Reading a nanobody interface against a plant FANCL domain

A tryptophan on a helix is the landmark of this site, which also includes acidic side chains and loops bearing cysteine, proline and tyrosine. The target is a FANCL C-terminal domain-containing protein from rosids, possibly a single domain of it, and the binder is a nanobody. All structures and binding effects described here are computed, and none has been measured.

Target sequence: MPPDVEKNDQQVECGICYAQSLPIDDELRDNSGTGTDYTCDNTSCNKAFHSICLVDWLRSITTTRQSFDVLFGSCPYCSEPVAVKINSVKR

Starting nanobody: QVQLQESGGGLVQPGGSLRLSCTASESDIYIFAMGWYRQISGKERELVARIFIRYGYTDYSDSVKGRFTITRDNTKNTVYLQMNSLKRGDTAVYYCNAGAPAGYRPEQIWGQGTQVTVSS

Numbering runs sequentially along each chain and follows no antibody scheme. In the starting model, the nanobody's CDR1 loop sets Tyr30 against target Asp56 and Ser60, and Phe32 against target Ile16 and the landmark Trp57. CDR2 reaches target residues including Cys17, Pro23 and Asp56, while CDR3 covers target Tyr18, Trp57, Pro76 and Tyr77. Each round mutates the current lead, the best design so far.

What happens when Glu107Arg and Gln108Arg enter CDR3? The pair is predicted to weaken binding. Binder Gln108 originally rests on target Tyr18, which Glu107 only grazes. The variant cannot be placed reliably, so its contacts are unknown, though adjacent arginines may bring too much bulk or positive charge.

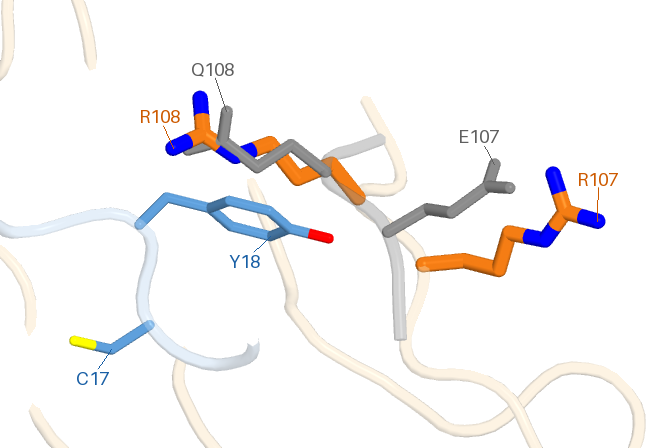
Glu107Arg and Gln108Arg near target Cys17 and Tyr18, with old side chains gray, new ones orange and target residues blue. Only one of the repeated predictions is pictured each time, with dashes for its possible hydrogen bonds; a bond that most other predictions lack is treated as absent in the text.

How do Asp59Glu and Glu107Asp fare? This variant is expected to be a much weaker binder. In the current lead, Asp59 lies against target Pro23 and Glu107 skims target Tyr18. Each mutation keeps the charge and changes the length by one carbon, and with no dependable model of the new complex, the size of the drop goes unexplained.

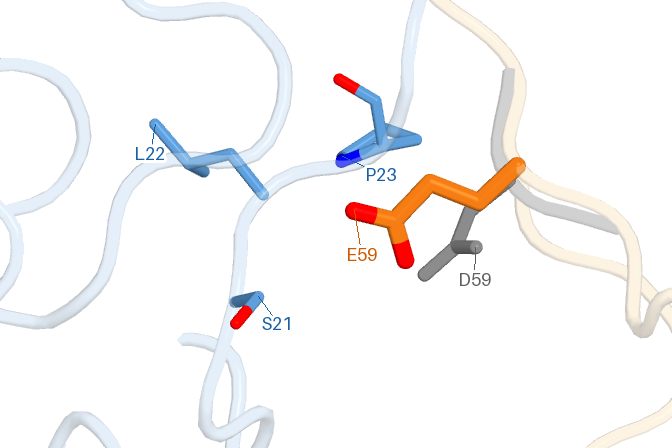
Asp59Glu, overlaid on the earlier pose, near target Ser21, Leu22 and Pro23.

What do Thr58Val and Arg105Lys do? Predicted binding stays about the same, and neither is kept. Binder position 58 hydrogen bonds to target Asp25 through its backbone, which valine does too. Lys105 gives up arginine's contact with target Tyr77 and only brushes target Trp57 and Pro76, while binder Pro101 picks up target Ile61, perhaps in compensation.

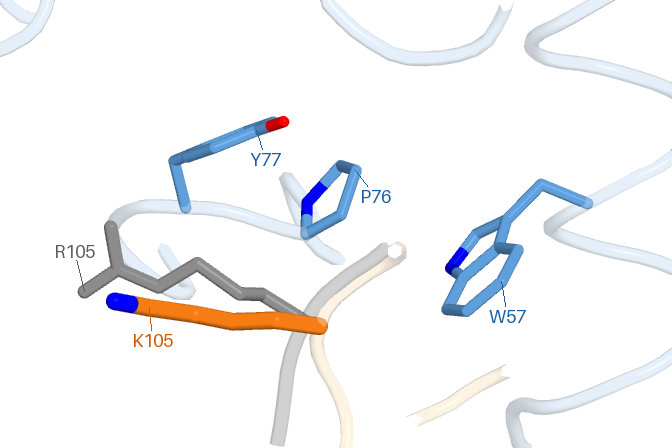
Arg105Lys beside target Trp57, Pro76 and Tyr77.

What follows from Tyr57Ile, Pro106Ile and Gln108Met? The trio scores below the current lead and yields no trustworthy pose. It alters three contact regions: binder Tyr57 on target Pro23, Asp25 and Leu28, binder Pro106 on target Trp57, Pro76 and Tyr77, and binder Gln108 on target Tyr18. Proline sits well against aromatic rings, so its loss is plausible as a cause.

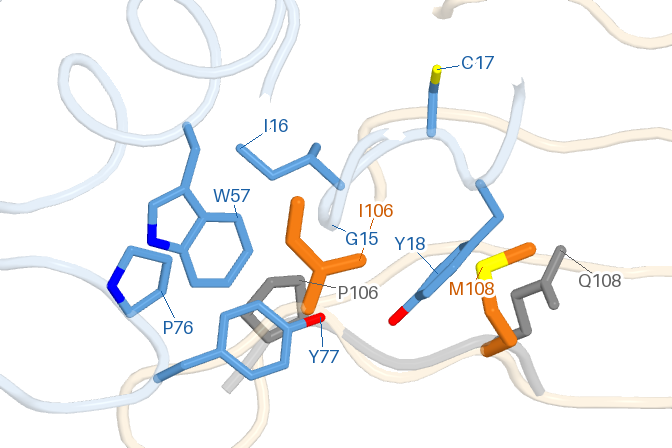
Pro106Ile and Gln108Met, overlaid on the earlier pose, near target Tyr18, Trp57, Pro76 and Tyr77.

Where do Ala33Pro, Thr58Ile and Pro101Ala take the design? They are predicted to diminish binding sharply, leaving its placement uncertain. Beforehand, binder Pro101 leans on target Trp57, the Thr58 backbone bonds to target Asp25, and Ala33 has no consistent contact. A proline beside binder Phe32 could distort the backbone, but its effect cannot be separated from the others.

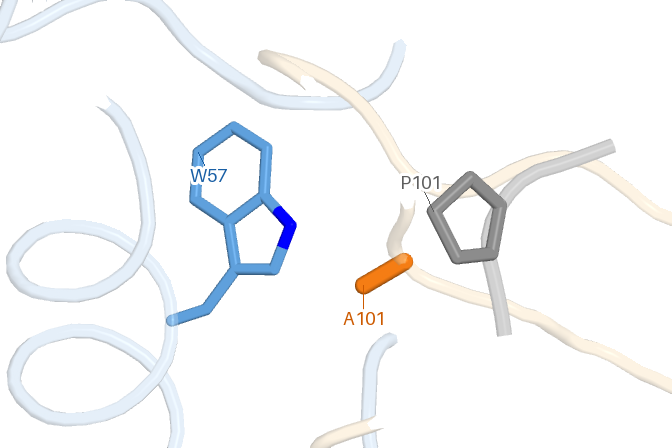
Pro101Ala next to target Trp57.

What about Tyr104Arg with Gln108Arg? The result is expected to be a weaker binder. Binder Tyr104 has only a glancing contact with target Pro76, while Gln108 rests on target Tyr18, and neither arginine can be located with confidence. Both designs carrying Gln108Arg fall behind, although each contains another new arginine.

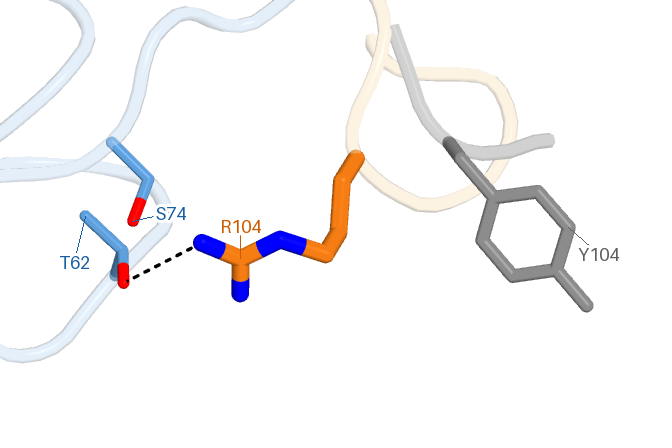
Tyr104Arg with target Thr62 and Ser74.

How does the design respond to Arg50Ile, Arg54Gln and Pro101Tyr? It scores far below the current lead. Binder Arg50 donates a hydrogen bond to the backbone of target Cys17, which isoleucine's side chain cannot do, and Arg54 forms a salt bridge with target Asp56, which requires a charge. Tyrosine also adds bulk where Pro101 meets target Trp57. Without a reliable pose, all three remain possible causes.

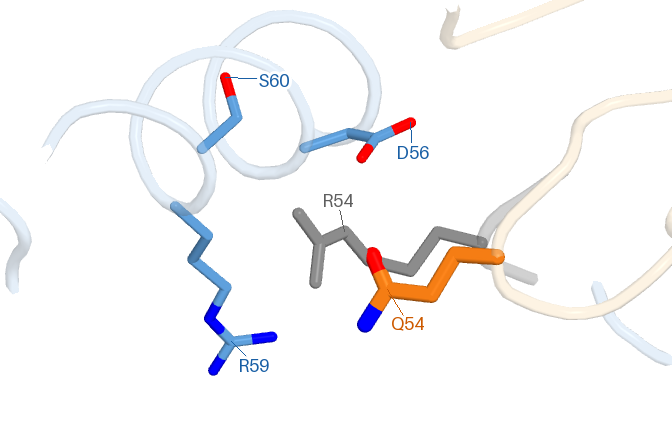
Arg54Gln, overlaid on the earlier pose, near target Asp56, Arg59 and Ser60.

What is the effect of Tyr30Val and Pro106Ile? Together they are predicted to weaken binding, and no clear arrangement emerges. Valine lacks the reach and hydroxyl of binder Tyr30, which hydrogen bonds to target Asp56. Isoleucine again replaces the compact proline ring lying against target Trp57 and Tyr77, and either loss could matter.

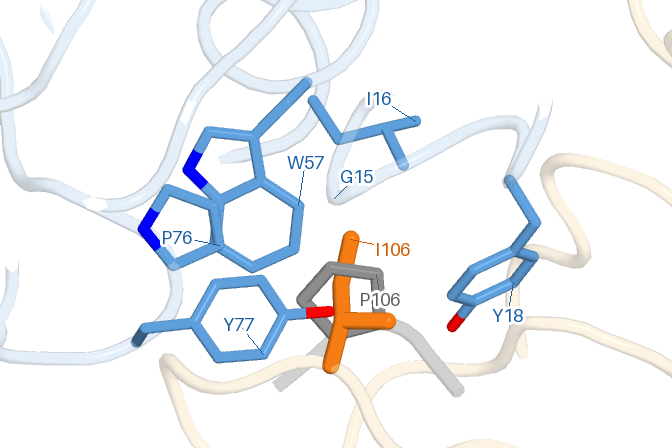
Pro106Ile among target Ile16, Tyr18, Trp57, Pro76 and Tyr77.

What comes of Arg50Leu and Tyr57Met? The variant is expected to be a far weaker binder. Leucine cannot reproduce the bond from binder Arg50 to target Cys17, and methionine lacks the flat ring that binder Tyr57 lays on target Pro23, Asp25 and Leu28. These explanations are inferred from the old contacts, since the new pose is uncertain.

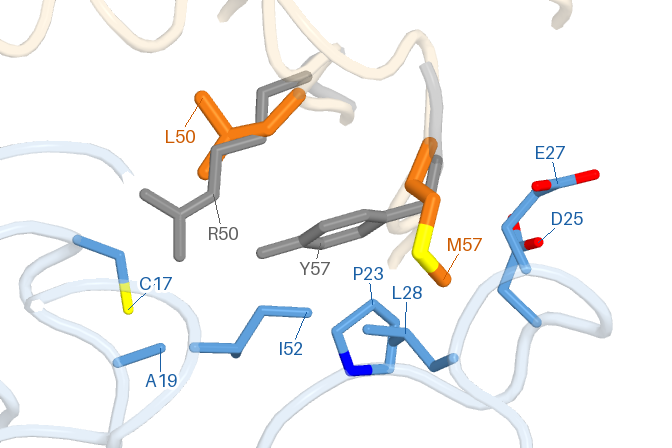
Arg50Leu and Tyr57Met, overlaid on the earlier pose, near target Cys17, Pro23, Asp25 and Leu28.

How do Gly99Ala and Pro101Lys play out? They are predicted to strengthen binding greatly, and this design becomes the current lead. Binder Gly99 has no consistent contact, whereas alanine's methyl group meets target Cys17 and Tyr18. Lys101 still lies against target Trp57 and adds a hydrogen bond to the backbone of target Ser60. Lysine suits this dual role, with a hydrocarbon stem for the ring and an amino tip for a carbonyl.

Elsewhere, binder Phe32 gains target Asp56, Phe52 gains target Pro23, and Tyr55 bonds to the backbone of target Ile52. The binder's Arg54 salt bridge and Thr58 hydrogen bond disappear, so neither seems essential. Credit belongs to the pair, as neither mutation is tried alone.

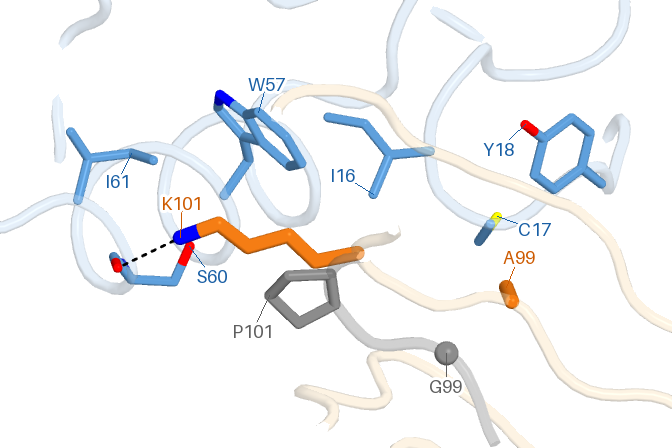
Gly99Ala and Pro101Lys with target Cys17, Tyr18, Trp57 and Ser60.

What happens with Tyr55Trp and Pro106Glu? This design scores far below the current lead and has no convincing pose. Binder Pro106 is surrounded by target Gly15, Ile16, Tyr18, Trp57, Pro76 and Tyr77, a largely nonpolar setting that probably disfavors a carboxylate. Tryptophan may also disrupt the bond from binder Tyr55 to target Ile52.

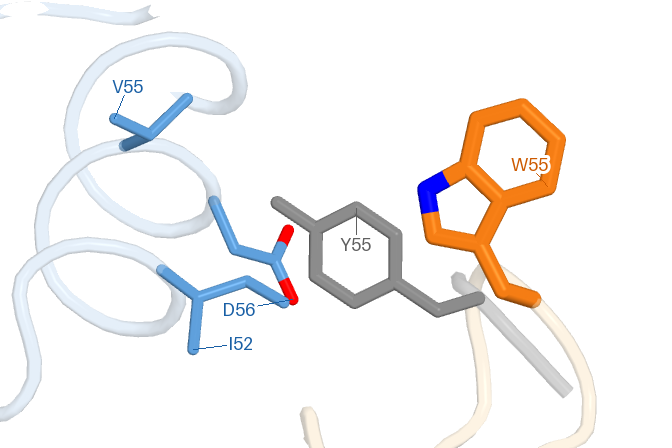
Tyr55Trp, overlaid on the earlier pose, near target Ile52, Val55 and Asp56.

And Phe32Met with Glu107Trp? They are predicted to diminish binding greatly. Binder Met32 keeps target Ile16 and Trp57 but loses Asp56, while position 107 retains its backbone bond to target Tyr18. The binder also loses the Tyr55 bond to target Ile52, Arg54 packing against target Arg59, and Pro106 packing against target Tyr18, which suggests a loosening across the interface.

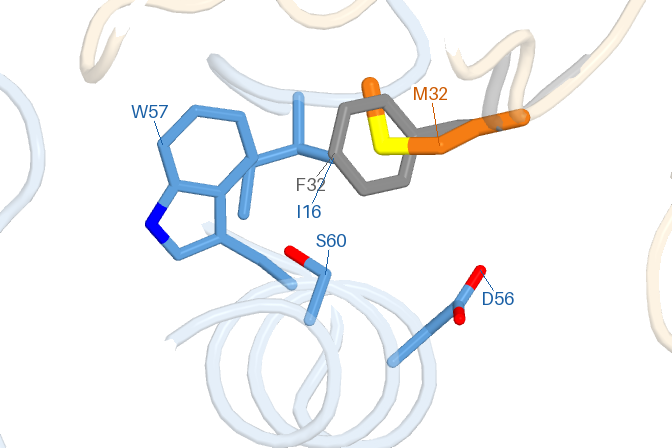
Phe32Met beside target Ile16, Asp56, Trp57 and Ser60.

What do Phe52Trp, Tyr55Arg and Tyr57Trp do in CDR2? They are predicted to boost binding, and all three join the current lead. Binder Trp52 keeps target Cys17 and Pro23 and adds Ala19. Arg55 stays against target Ile52, trading tyrosine's hydrogen bond for a salt bridge with target Asp56. The binder's own Trp57 covers target Pro23, Asp25, Leu28 and Ile52 and hydrogen bonds to target Glu27.

Broader rings and complementary charge plausibly suit this partly nonpolar, partly acidic surface, even though binder Tyr30 loses its bond to target Asp56 and Arg54 no longer rests there.

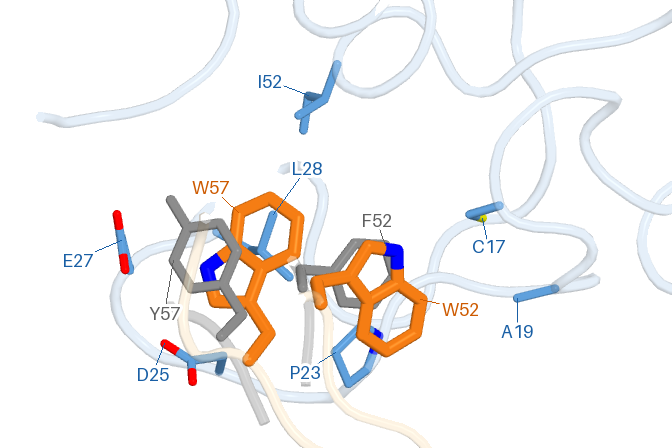
Phe52Trp and Tyr57Trp with target Cys17, Ala19, Pro23, Glu27, Leu28 and Ile52.

How do Arg55Lys, Thr58Tyr and Tyr104His compare? The variant is expected to be a weaker binder. Lys55 keeps the charge but loses the salt bridge to target Asp56 and the contact with target Ile52, hinting that arginine's reach matters. Binder Trp57 loses target Asp25 and Glu27, and His104 leaves target Ile61. Position 58 only grazes target Pro23 either way.

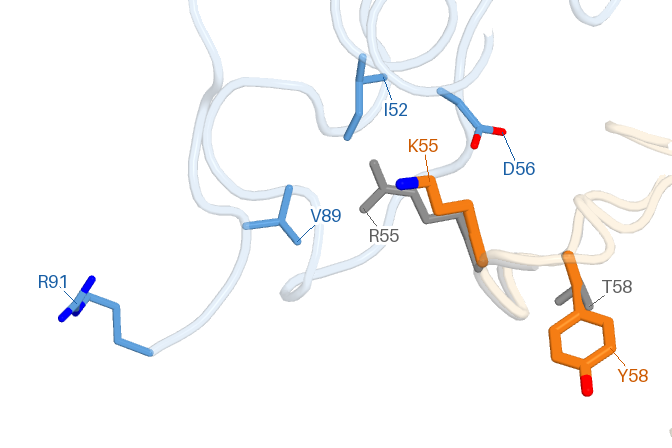
Arg55Lys and Thr58Tyr with target Ile52, Asp56, Val89 and Arg91.

What results from Phe32Leu and Tyr104Arg? The pair scores below the current lead. Binder Leu32 holds target Ile16 but loses Asp56 and Trp57, and Arg104 gives up target Ile61. Binder Tyr30 also slips off target Ser60, although Arg50 regains its bond to target Cys17. As with methionine earlier, a side chain without a ring may cover this patch less well at position 32.

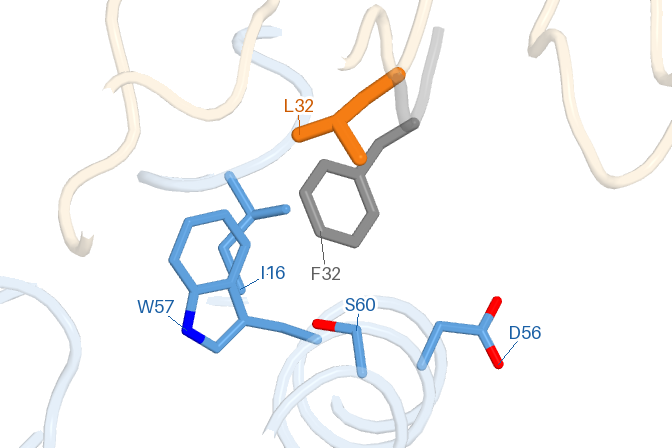
Phe32Leu beside target Ile16, Asp56, Trp57 and Ser60.

Where do Tyr30Asn and Lys101Arg leave things? Predicted binding is essentially unchanged, so the current lead stays. Binder Asn30 scarcely reaches target Ser60, where tyrosine rests. Arg101 keeps target Trp57 and exchanges the bond to Ser60 for contact with Ile61, suggesting that either long, positive side chain can serve.

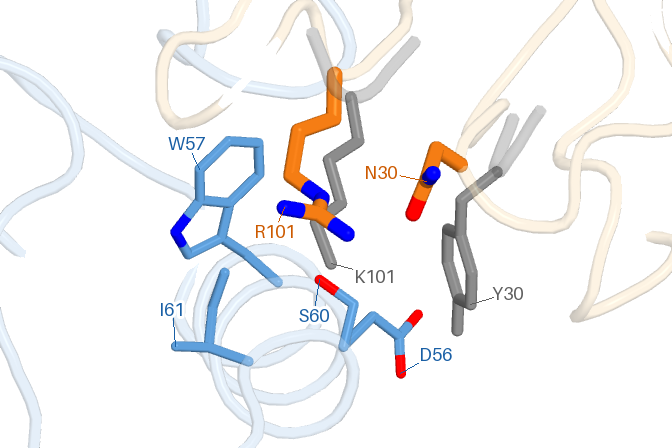
Tyr30Asn and Lys101Arg near target Asp56, Trp57, Ser60 and Ile61.

What about Thr58Leu and Gly103Tyr? They score level with the current lead and are not carried forward. Binder position 58 still only skims target Pro23, and Tyr103 finds no lasting partner where glycine brushes target Trp57. The added bulk appears to fall outside the interface.

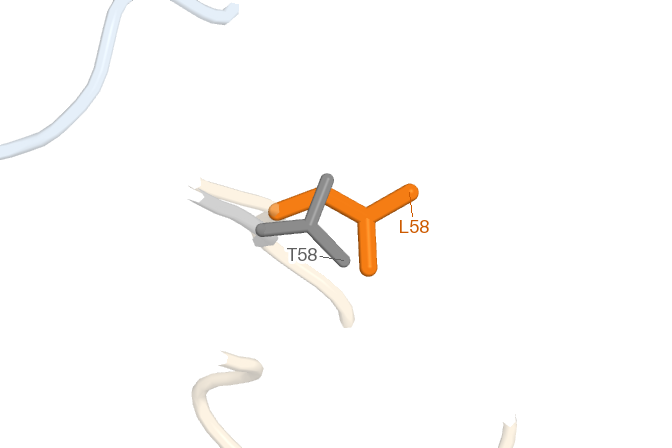
Thr58Leu, with no target residue close enough to be drawn.

How does the design fare with Asp59Glu and Tyr104His? It is expected to bind about as well, and the current lead stands. Binder Glu59 eases away from target Pro23 and His104 loses target Ile61, so both contacts look dispensable. This points toward Glu107Asp in the second round and Arg55Lys in the fourteenth as likelier causes of those drops, though the surrounding sequences differ.

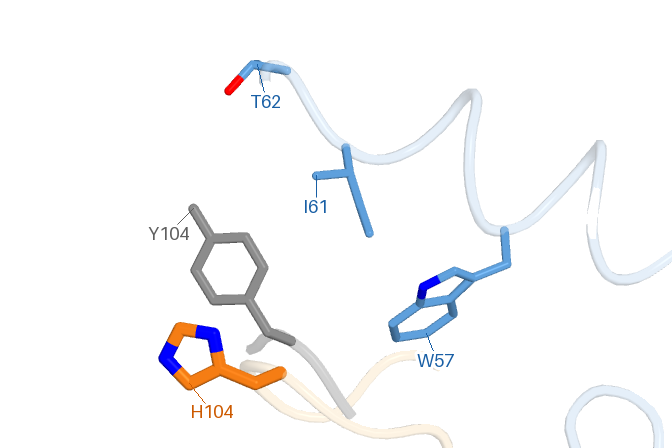
Tyr104His near target Trp57, Ile61 and Thr62.

The best design overall comes from the thirteenth round and carries Phe52Trp, Tyr55Arg, Tyr57Trp, Gly99Ala and Pro101Lys. It is expected to be a much stronger binder than the start, with moderate confidence in its modelled interface.

Final nanobody: QVQLQESGGGLVQPGGSLRLSCTASESDIYIFAMGWYRQISGKERELVARIWIRRGWTDYSDSVKGRFTITRDNTKNTVYLQMNSLKRGDTAVYYCNAAAKAGYRPEQIWGQGTQVTVSS

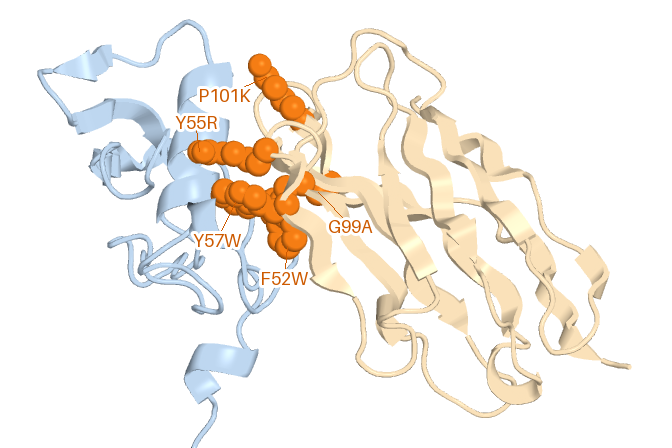
The final complex, with the target pale blue, the binder pale orange and side chains that differ from the start as orange spheres.

What, then, does this target want? Around target Trp57, the predictions favor a binder with phenylalanine at 32, proline at 106 and a long, positive side chain at 101, along with alanine at 99 against target Cys17 and Tyr18. In CDR2 they favor tryptophans at 52 and 57 over target Pro23, together with arginine at 55 facing target Asp56. Binder positions 58, 59 and 103 appear more tolerant.

The predictions disfavor aliphatic replacements for binder Arg50, removing the rings at 32, 57 or 106, and the tested changes to Glu107 and Gln108 beside target Tyr18. Because every round combines mutations, these preferences are inferences, and they are best supported in the combinations that were modelled.